The starting design was a nanobody set against a DUF982 domain-containing protein from Bradyrhizobium, with its CDRs and part of its framework lying across the target's helices and N-terminal loop. All structures and binding outcomes here were computed, and none was measured.

Target: MMTKRFAIRSDEPITVDTLERCLDCLAILMDQSPQGGEVYLAIFERLESELATAKAKEDMMERARVRAARFMQEHSIKK

Starting nanobody: QVQLVESGGGLVQPGGSLRLSCAASGSDDYTFLVGWYRQAPGEQRESVASMFLLGYTAYADSVKGRFTISRDNAKNTVALQMNSLKPEDTAVYYCHAFVRRGGTFYSYWGQGTQVTVSS

Predicted starting complex, target first:
Amino acid sequence: MMTKRFAIRSDEPITVDTLERCLDCLAILMDQSPQGGEVYLAIFERLESELATAKAKEDMMERARVRAARFMQEHSIKK
Amino acid sequence: QVQLVESGGGLVQPGGSLRLSCAASGSDDYTFLVGWYRQAPGEQRESVASMFLLGYTAYADSVKGRFTISRDNAKNTVALQMNSLKPEDTAVYYCHAFVRRGGTFYSYWGQGTQVTVSS
Repeated sequence: MMTKRFAIRSDEPITVDTLERCLDCLAILMDQSPQGGEVYLAIFERLESELATAKAKEDMMERARVRAARFMQEHSIKK
Repeated sequence: QVQLVESGGGLVQPGGSLRLSCAASGSDDYTFLVGWYRQAPGEQRESVASMFLLGYTAYADSVKGRFTISRDNAKNTVALQMNSLKPEDTAVYYCHAFVRRGGTFYSYWGQGTQVTVSS
């Protein structure tokens, strides 16, 4: 029964998936809060901003991948 | 499944400092938020400071710049450093954890520790 110590981990990678899960969790906490969750708005806003940034990065990487694939196809280069 | 035990409360003069600690033990379940609430007599319990997954923090406006939440993974504790204390900070302070278990969410609370700021 070794209890894993629960802890808030600040070193986890920030990804779209992680941020979406965090936002879902926080939204539920805010909805269940007796005070209406207003104190958590600062975290919520920050997470939404990070999510937008992460999504923009993913889109940019995908655009780069598509350009590389097109170049390789046009010049008969194998991956 | 999560057990929380607070310590560090006491009596202090205005302008003084206290450090609260919350020891956590129990399940392997995923903890999304840990933090501190307080409740003064005749008042609603209010959030004071929170540390969310990935290290994001939030503070009540009334404590910003004076209180700092932190964690010590080696000791599996969460602390609240309270500086520049005011009589308005007098309350019972509770450790809080928000945990996901089996597809749903639970709040766990400690027993509370009294903080009294008085000259």

Residues are numbered sequentially along each chain, without an antibody numbering scheme, and every mutation is in the binder. CDR1 bridged the target's loop and helices. In CDR2, F52 nestled among target C22, C25, L26, I43 and L47, while F98 and F105 of CDR3 met target C25 from another side. Framework Y37 hydrogen-bonded to target Y40.

In trial 1, T31I/V34M improved predicted binding. In CDR1, T31 had only grazed the target's loop, whereas I31 packed against target F6 and made a backbone hydrogen bond with target R5. M34 kept the contact V34 had with target F6 but gave up target I8. A firmer hold on the loop may explain the gain, though neither mutation was tested alone. This variant became the current lead.

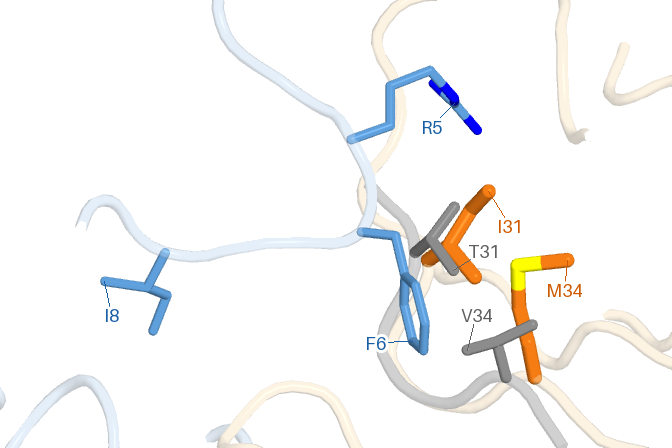
T31I/V34M beside target R5, F6 and I8, with old side chains gray, new ones orange and target residues blue. In every panel, a dashed line is a polar contact in that particular model; a bond that most other predictions lack is treated as absent in the text.

Following F52Y/Y56D in trial 2, predicted binding was essentially unaltered. Y52 kept the packing of F52 and added hydrogen bonds to the backbone of target C22 and L26. D56 lost the tyrosine's contact with target L47 and hydrogen bond to target E50, but formed a salt bridge with target R46. Gains and losses may have cancelled, and the current lead stayed.

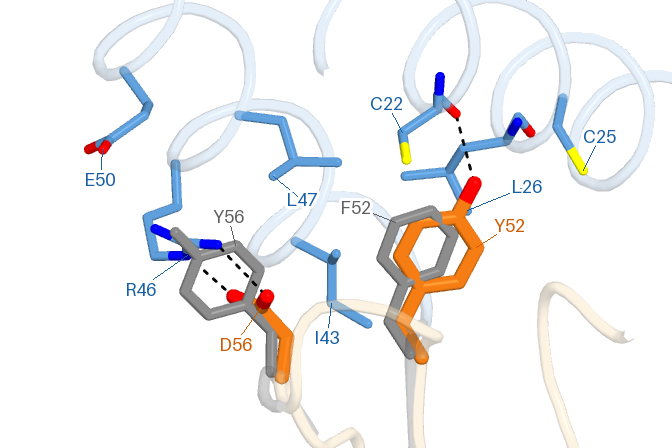
F52Y/Y56D with target C22, L26, I43, R46, L47 and E50.

Trial 3 made L33Y/Y56H/T57L, and the computed consequence for complex formation was a loss. L33 had packed against target L29 and Y40, Y56 had covered target I43, R46 and L47, and T57 had only brushed target I43. The variant could not be placed reliably, so crowding by the larger Y33 is only one possibility.

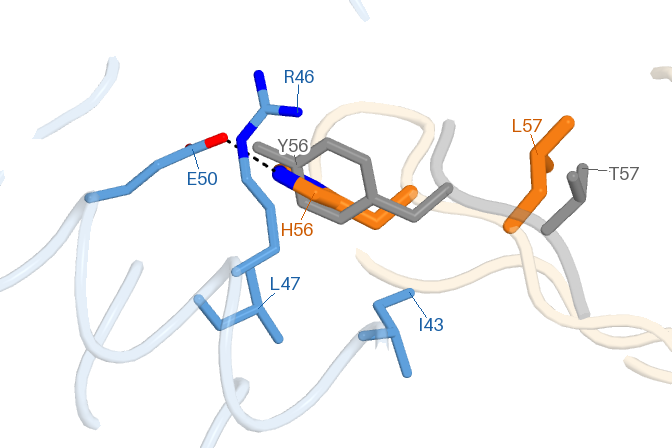
Y56H and T57L near target I43, R46, L47 and E50.

Predicted binding with F32I/F52D/H96K, in trial 4, worsened. F32 had rested on target C22 and C25, and H96 in CDR3 had hardly reached target L29. No dependable model emerged. Burying a carboxylate in the hydrophobic site of F52 would be costly, which makes F52D a plausible but unproven cause.

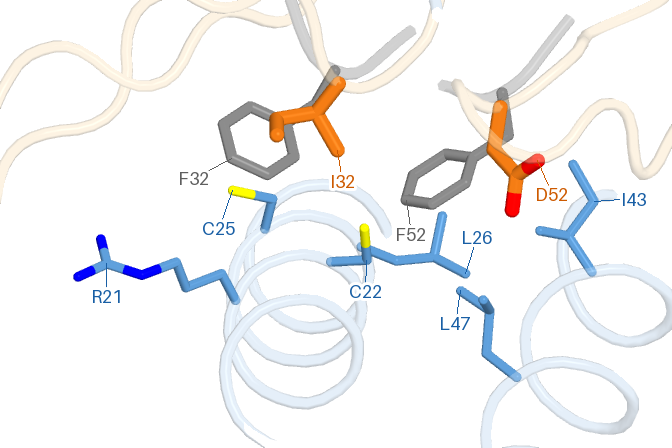
F52D and F32I by target R21, C22, C25, L26, I43 and L47.

Following L33I/L54G in trial 5, predicted binding was reduced. Branching at position 33 may have altered the fit against target L29 and Y40, and glycine removed a side chain that had touched target I8 and C22. With the binding geometry uncertain, neither explanation could be checked.

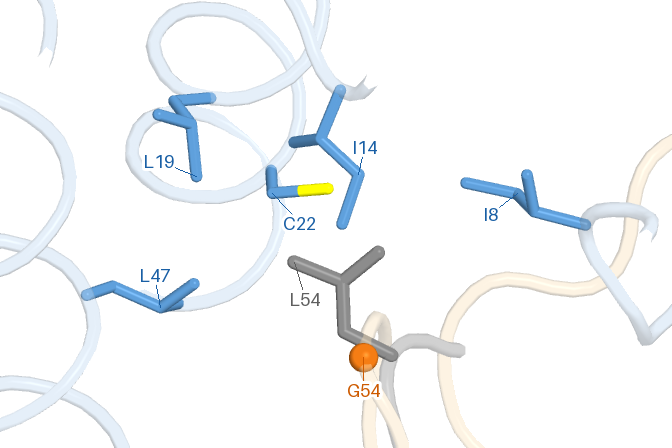
L54G, laid onto the earlier design's pose, near target I8, I14, L19, C22 and L47.

Trial 6 made F98L alone, and the predicted result was a loss. The F98 ring had spanned target C25, I28 and L29, and the leucine variant found no convincing placement. Since leucine is also hydrophobic, the ring's size or flat shape probably mattered.

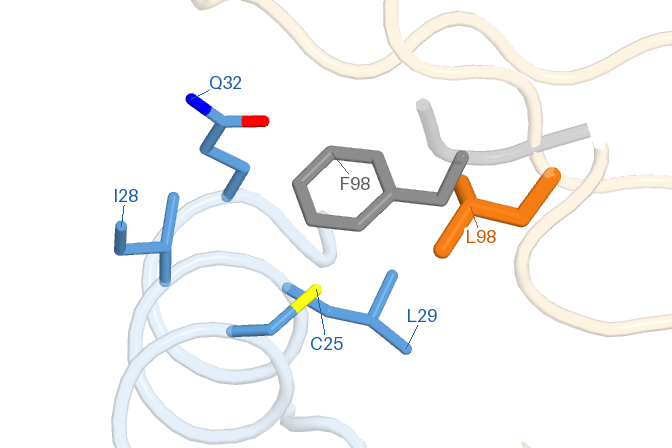
F98L facing target C25, I28, L29 and Q32.

In trial 7, predicted binding with Y56L/F105Y improved. L56 still packed against target I43, R46 and L47, without the hydrogen bond to target E50, and Y105 covered target C25 and I28 as phenylalanine had. Elsewhere, I31 gained a backbone hydrogen bond with target A7, while binder R45 lost one to target Q35. The credit could not be divided, and both mutations entered the current lead.

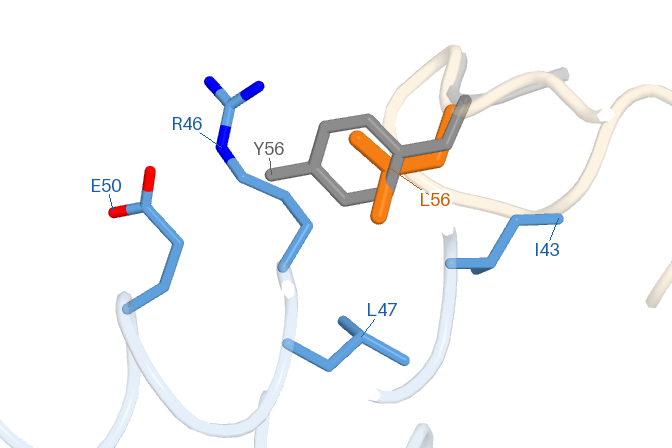
Y56L against target I43, R46, L47 and E50.

Following L53V in trial 8, predicted binding was enhanced. This CDR2 leucine had packed against target A7, I8 and C22, which valine only skimmed, and neighboring L54 also lost target C22. The contacts do not explain the gain, although a smaller side chain may have eased a tight fit. V53 was carried forward.

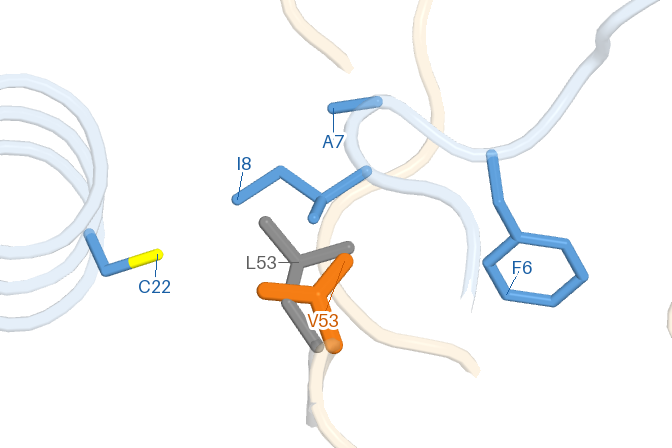
L53V near target F6, A7, I8 and C22.

Trial 9 made Y59M/F98L, with a large predicted loss. Y59 had scarcely touched target V39, whereas F98 had again covered target C25, I28 and L29. No trustworthy complex was obtained. The result agreed with trial 6, though Y59M may have added to the damage.

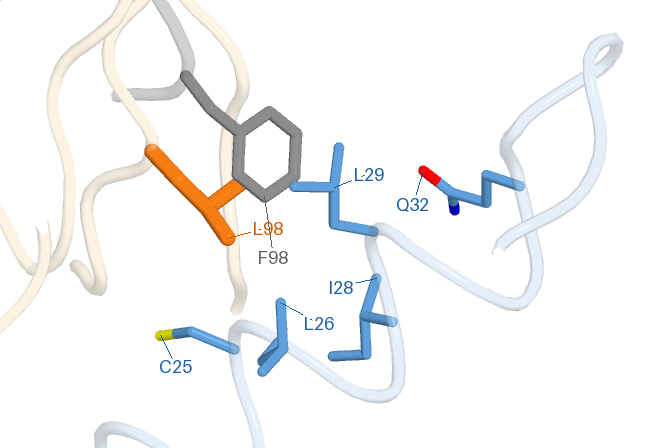
F98L beside target C25, L26, I28, L29 and Q32.

Predicted binding with I31V/Y105H worsened in trial 10. The shorter V31 only grazed target F6, where isoleucine had packed, and F52 lost target C25. H105 still met target C25 and I28, but with a smaller, more polar ring. Either mutation could have weakened the hydrophobic contact.

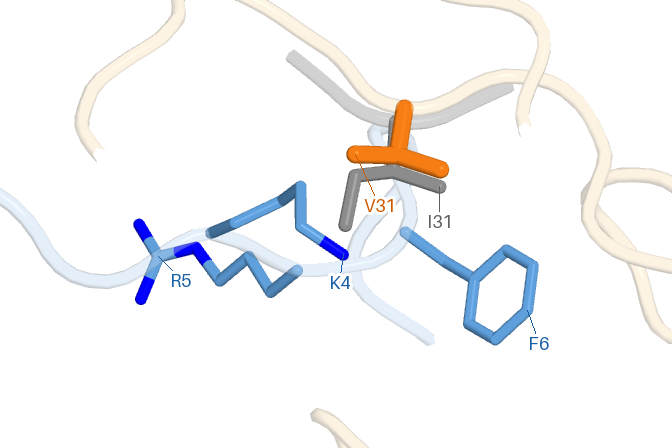
I31V next to target K4, R5 and F6.

Following S27E/A58M in trial 11, predicted binding was greatly reduced. S27 had no stable contact, and E27 barely reached target K4 and F6. A58 had touched target I43, and M58 extended to target V39 and Y40 as well. However, L33 lost target Y40 and F52 lost target C25, so the methionine may have displaced better packing.

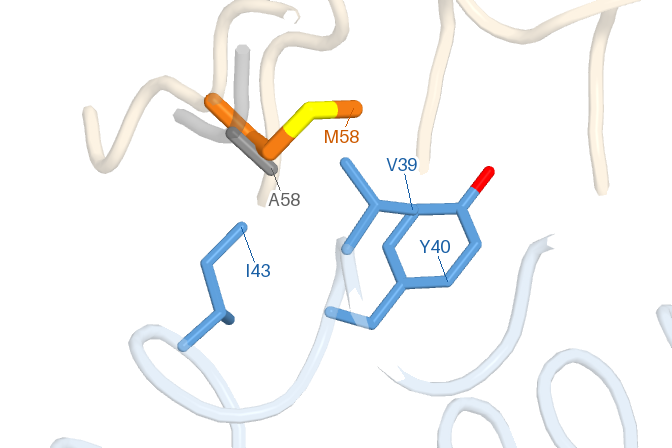
A58M among target V39, Y40 and I43.

Trial 12 made F32Y/R100L/S107H, and the computed consequence was a gain. Y32 kept target C25 and added target A7. In CDR3, R100 had lain near the likewise positive target R21, and L100 presumably removed that repulsion without making a lasting contact. H107 hydrogen-bonded to target Q32, which serine had not. Any of these could have helped, and all joined the current lead.

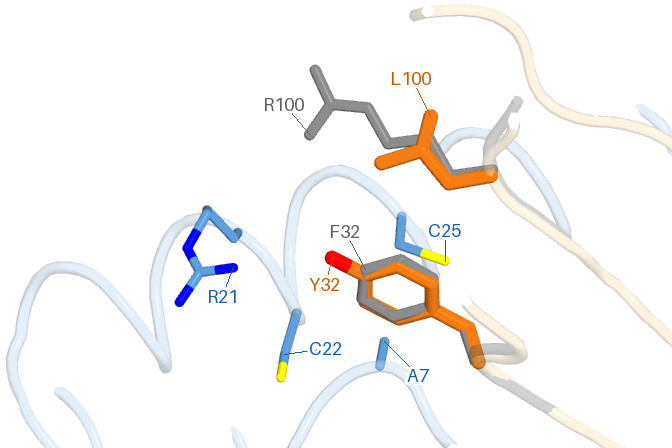
F32Y and R100L with target A7, R21, C22 and C25.

In trial 13, predicted binding with Y30D held. Aspartate touched target A7 as tyrosine had, and framework N76 picked up target R5. The ring at this CDR1 position seemed dispensable, but the current lead stayed.

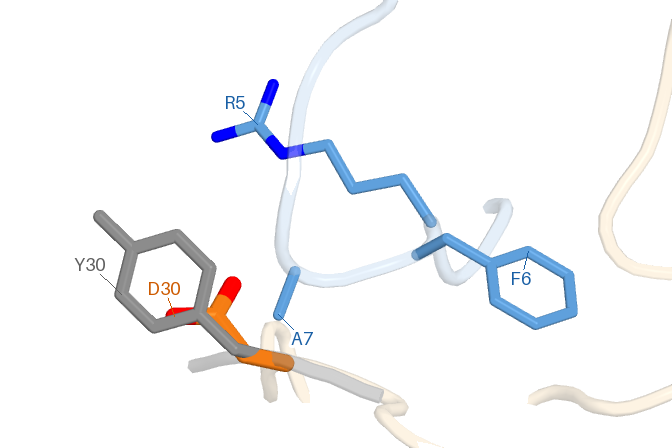
Y30D beside target R5, F6 and A7.

Following Y30D/G102R/T104S in trial 14, predicted binding was about the same. D30 again rested on target A7, and neighboring D29 gained a backbone hydrogen bond to target K4. CDR3 positions 102 and 104 made no steady contact before or after. The variant was not kept.

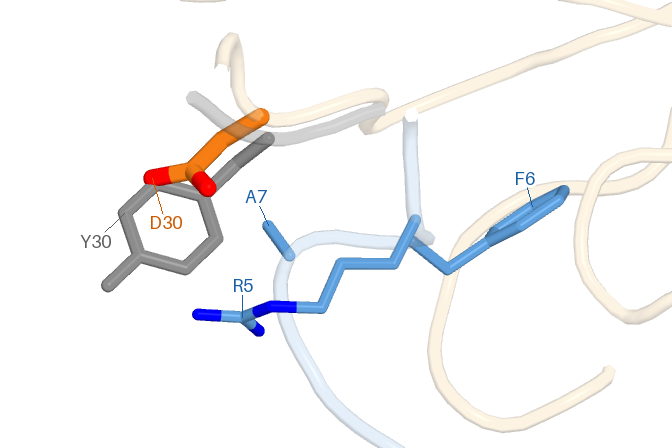
Y30D from the triple mutant, near target R5, F6 and A7.

Trial 15 made L56V, and the predicted effect was a loss. Valine retained target I43 and R46 but no longer reached target L47, suggesting that a nonpolar residue here needs leucine's length. D56 had also missed target L47 in trial 2, where its salt bridge or the accompanying F52Y may have compensated.

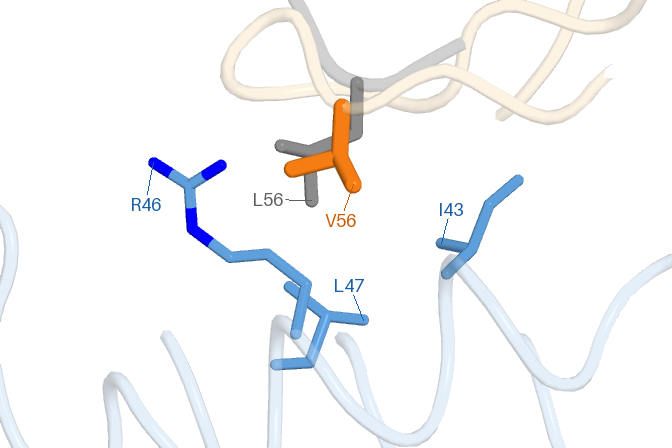
L56V facing target I43, R46 and L47.

Predicted binding with Y30D/T104S held in trial 16. D30 kept target A7 and this time formed a salt bridge with target R5, while D29 paired with target K4. S104, like threonine, made no consistent contact. Exposed salt bridges compete with water and often add little, which may explain why the current lead was not displaced.

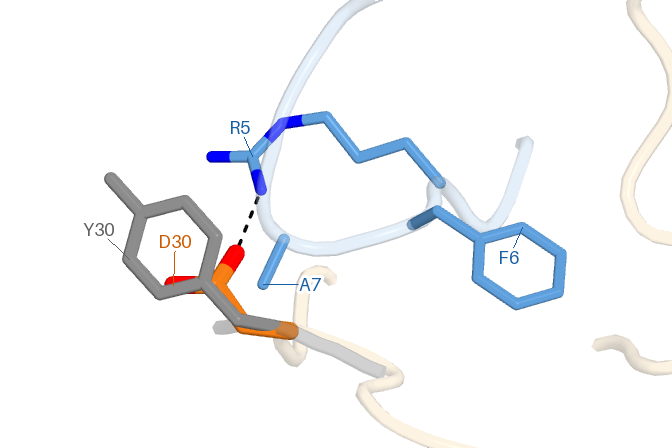
Y30D from the double mutant, with target R5, F6 and A7.

Following G102R in trial 17, predicted binding was practically unaltered. Neither glycine nor arginine engaged the target steadily, so the added charge probably faced solvent. The mutation was not kept.

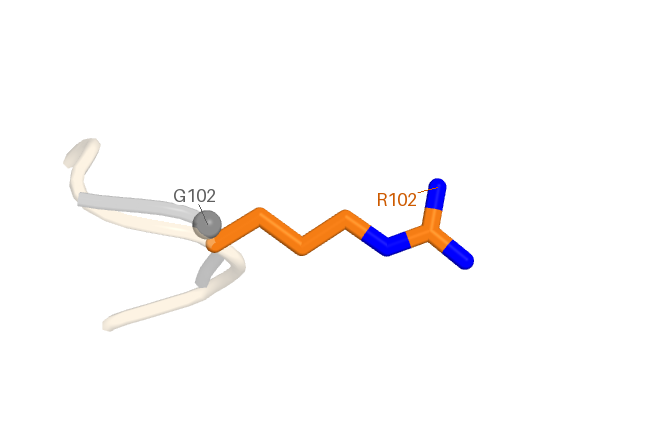
G102R, with no target residue close enough to be drawn.

The best design overall came from trial 12 and carried T31I/F32Y/V34M/L53V/Y56L/R100L/F105Y/S107H. Its predicted binding was far better than that of the start, although the modelled interface was only moderately confident.

Final nanobody: QVQLVESGGGLVQPGGSLRLSCAASGSDDYIYLMGWYRQAPGEQRESVASMFVLGLTAYADSVKGRFTISRDNAKNTVALQMNSLKPEDTAVYYCHAFVLRGGTYYHYWGQGTQVTVSS

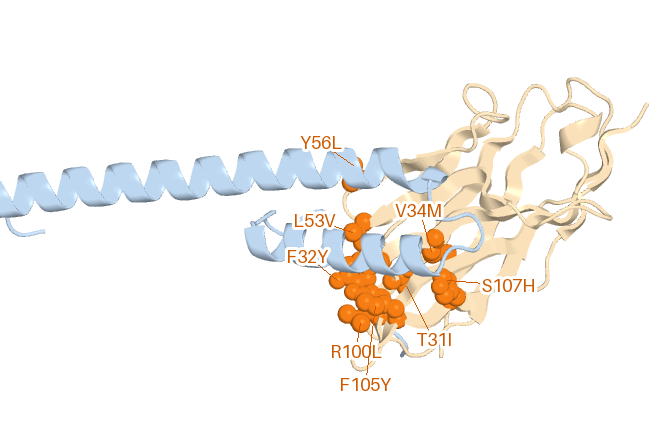
The whole final complex, with the target pale blue, the binder pale orange and side chains that differ from the start as orange spheres.

For this target, the predictions favor well-fitted hydrophobic packing on the helices. That means phenylalanine at binder position 98 over target C25, I28 and L29, an aromatic ring at 52 among target C22, L26, I43 and L47, and a leucine at 56 long enough to reach target L47. The best model also used L33 against target L29 and Y40, and Y105 against target C25 and I28. Along the target's loop, the predictions favor backbone pairing by I31, with I31 and M34 against target F6, and valine over leucine at 53. Y32, an uncharged residue at 100 and a hydrogen-bonding H107 were favored as a group.

The predictions argue against shrinking F98 or shortening L56 to valine. Less certainly, because other mutations came with them, they disfavor charge at 52, bulk at 58, replacing L33, glycine at 54 and smaller residues at 31 or 105. Added charge at 30 or 102 brought no predicted benefit.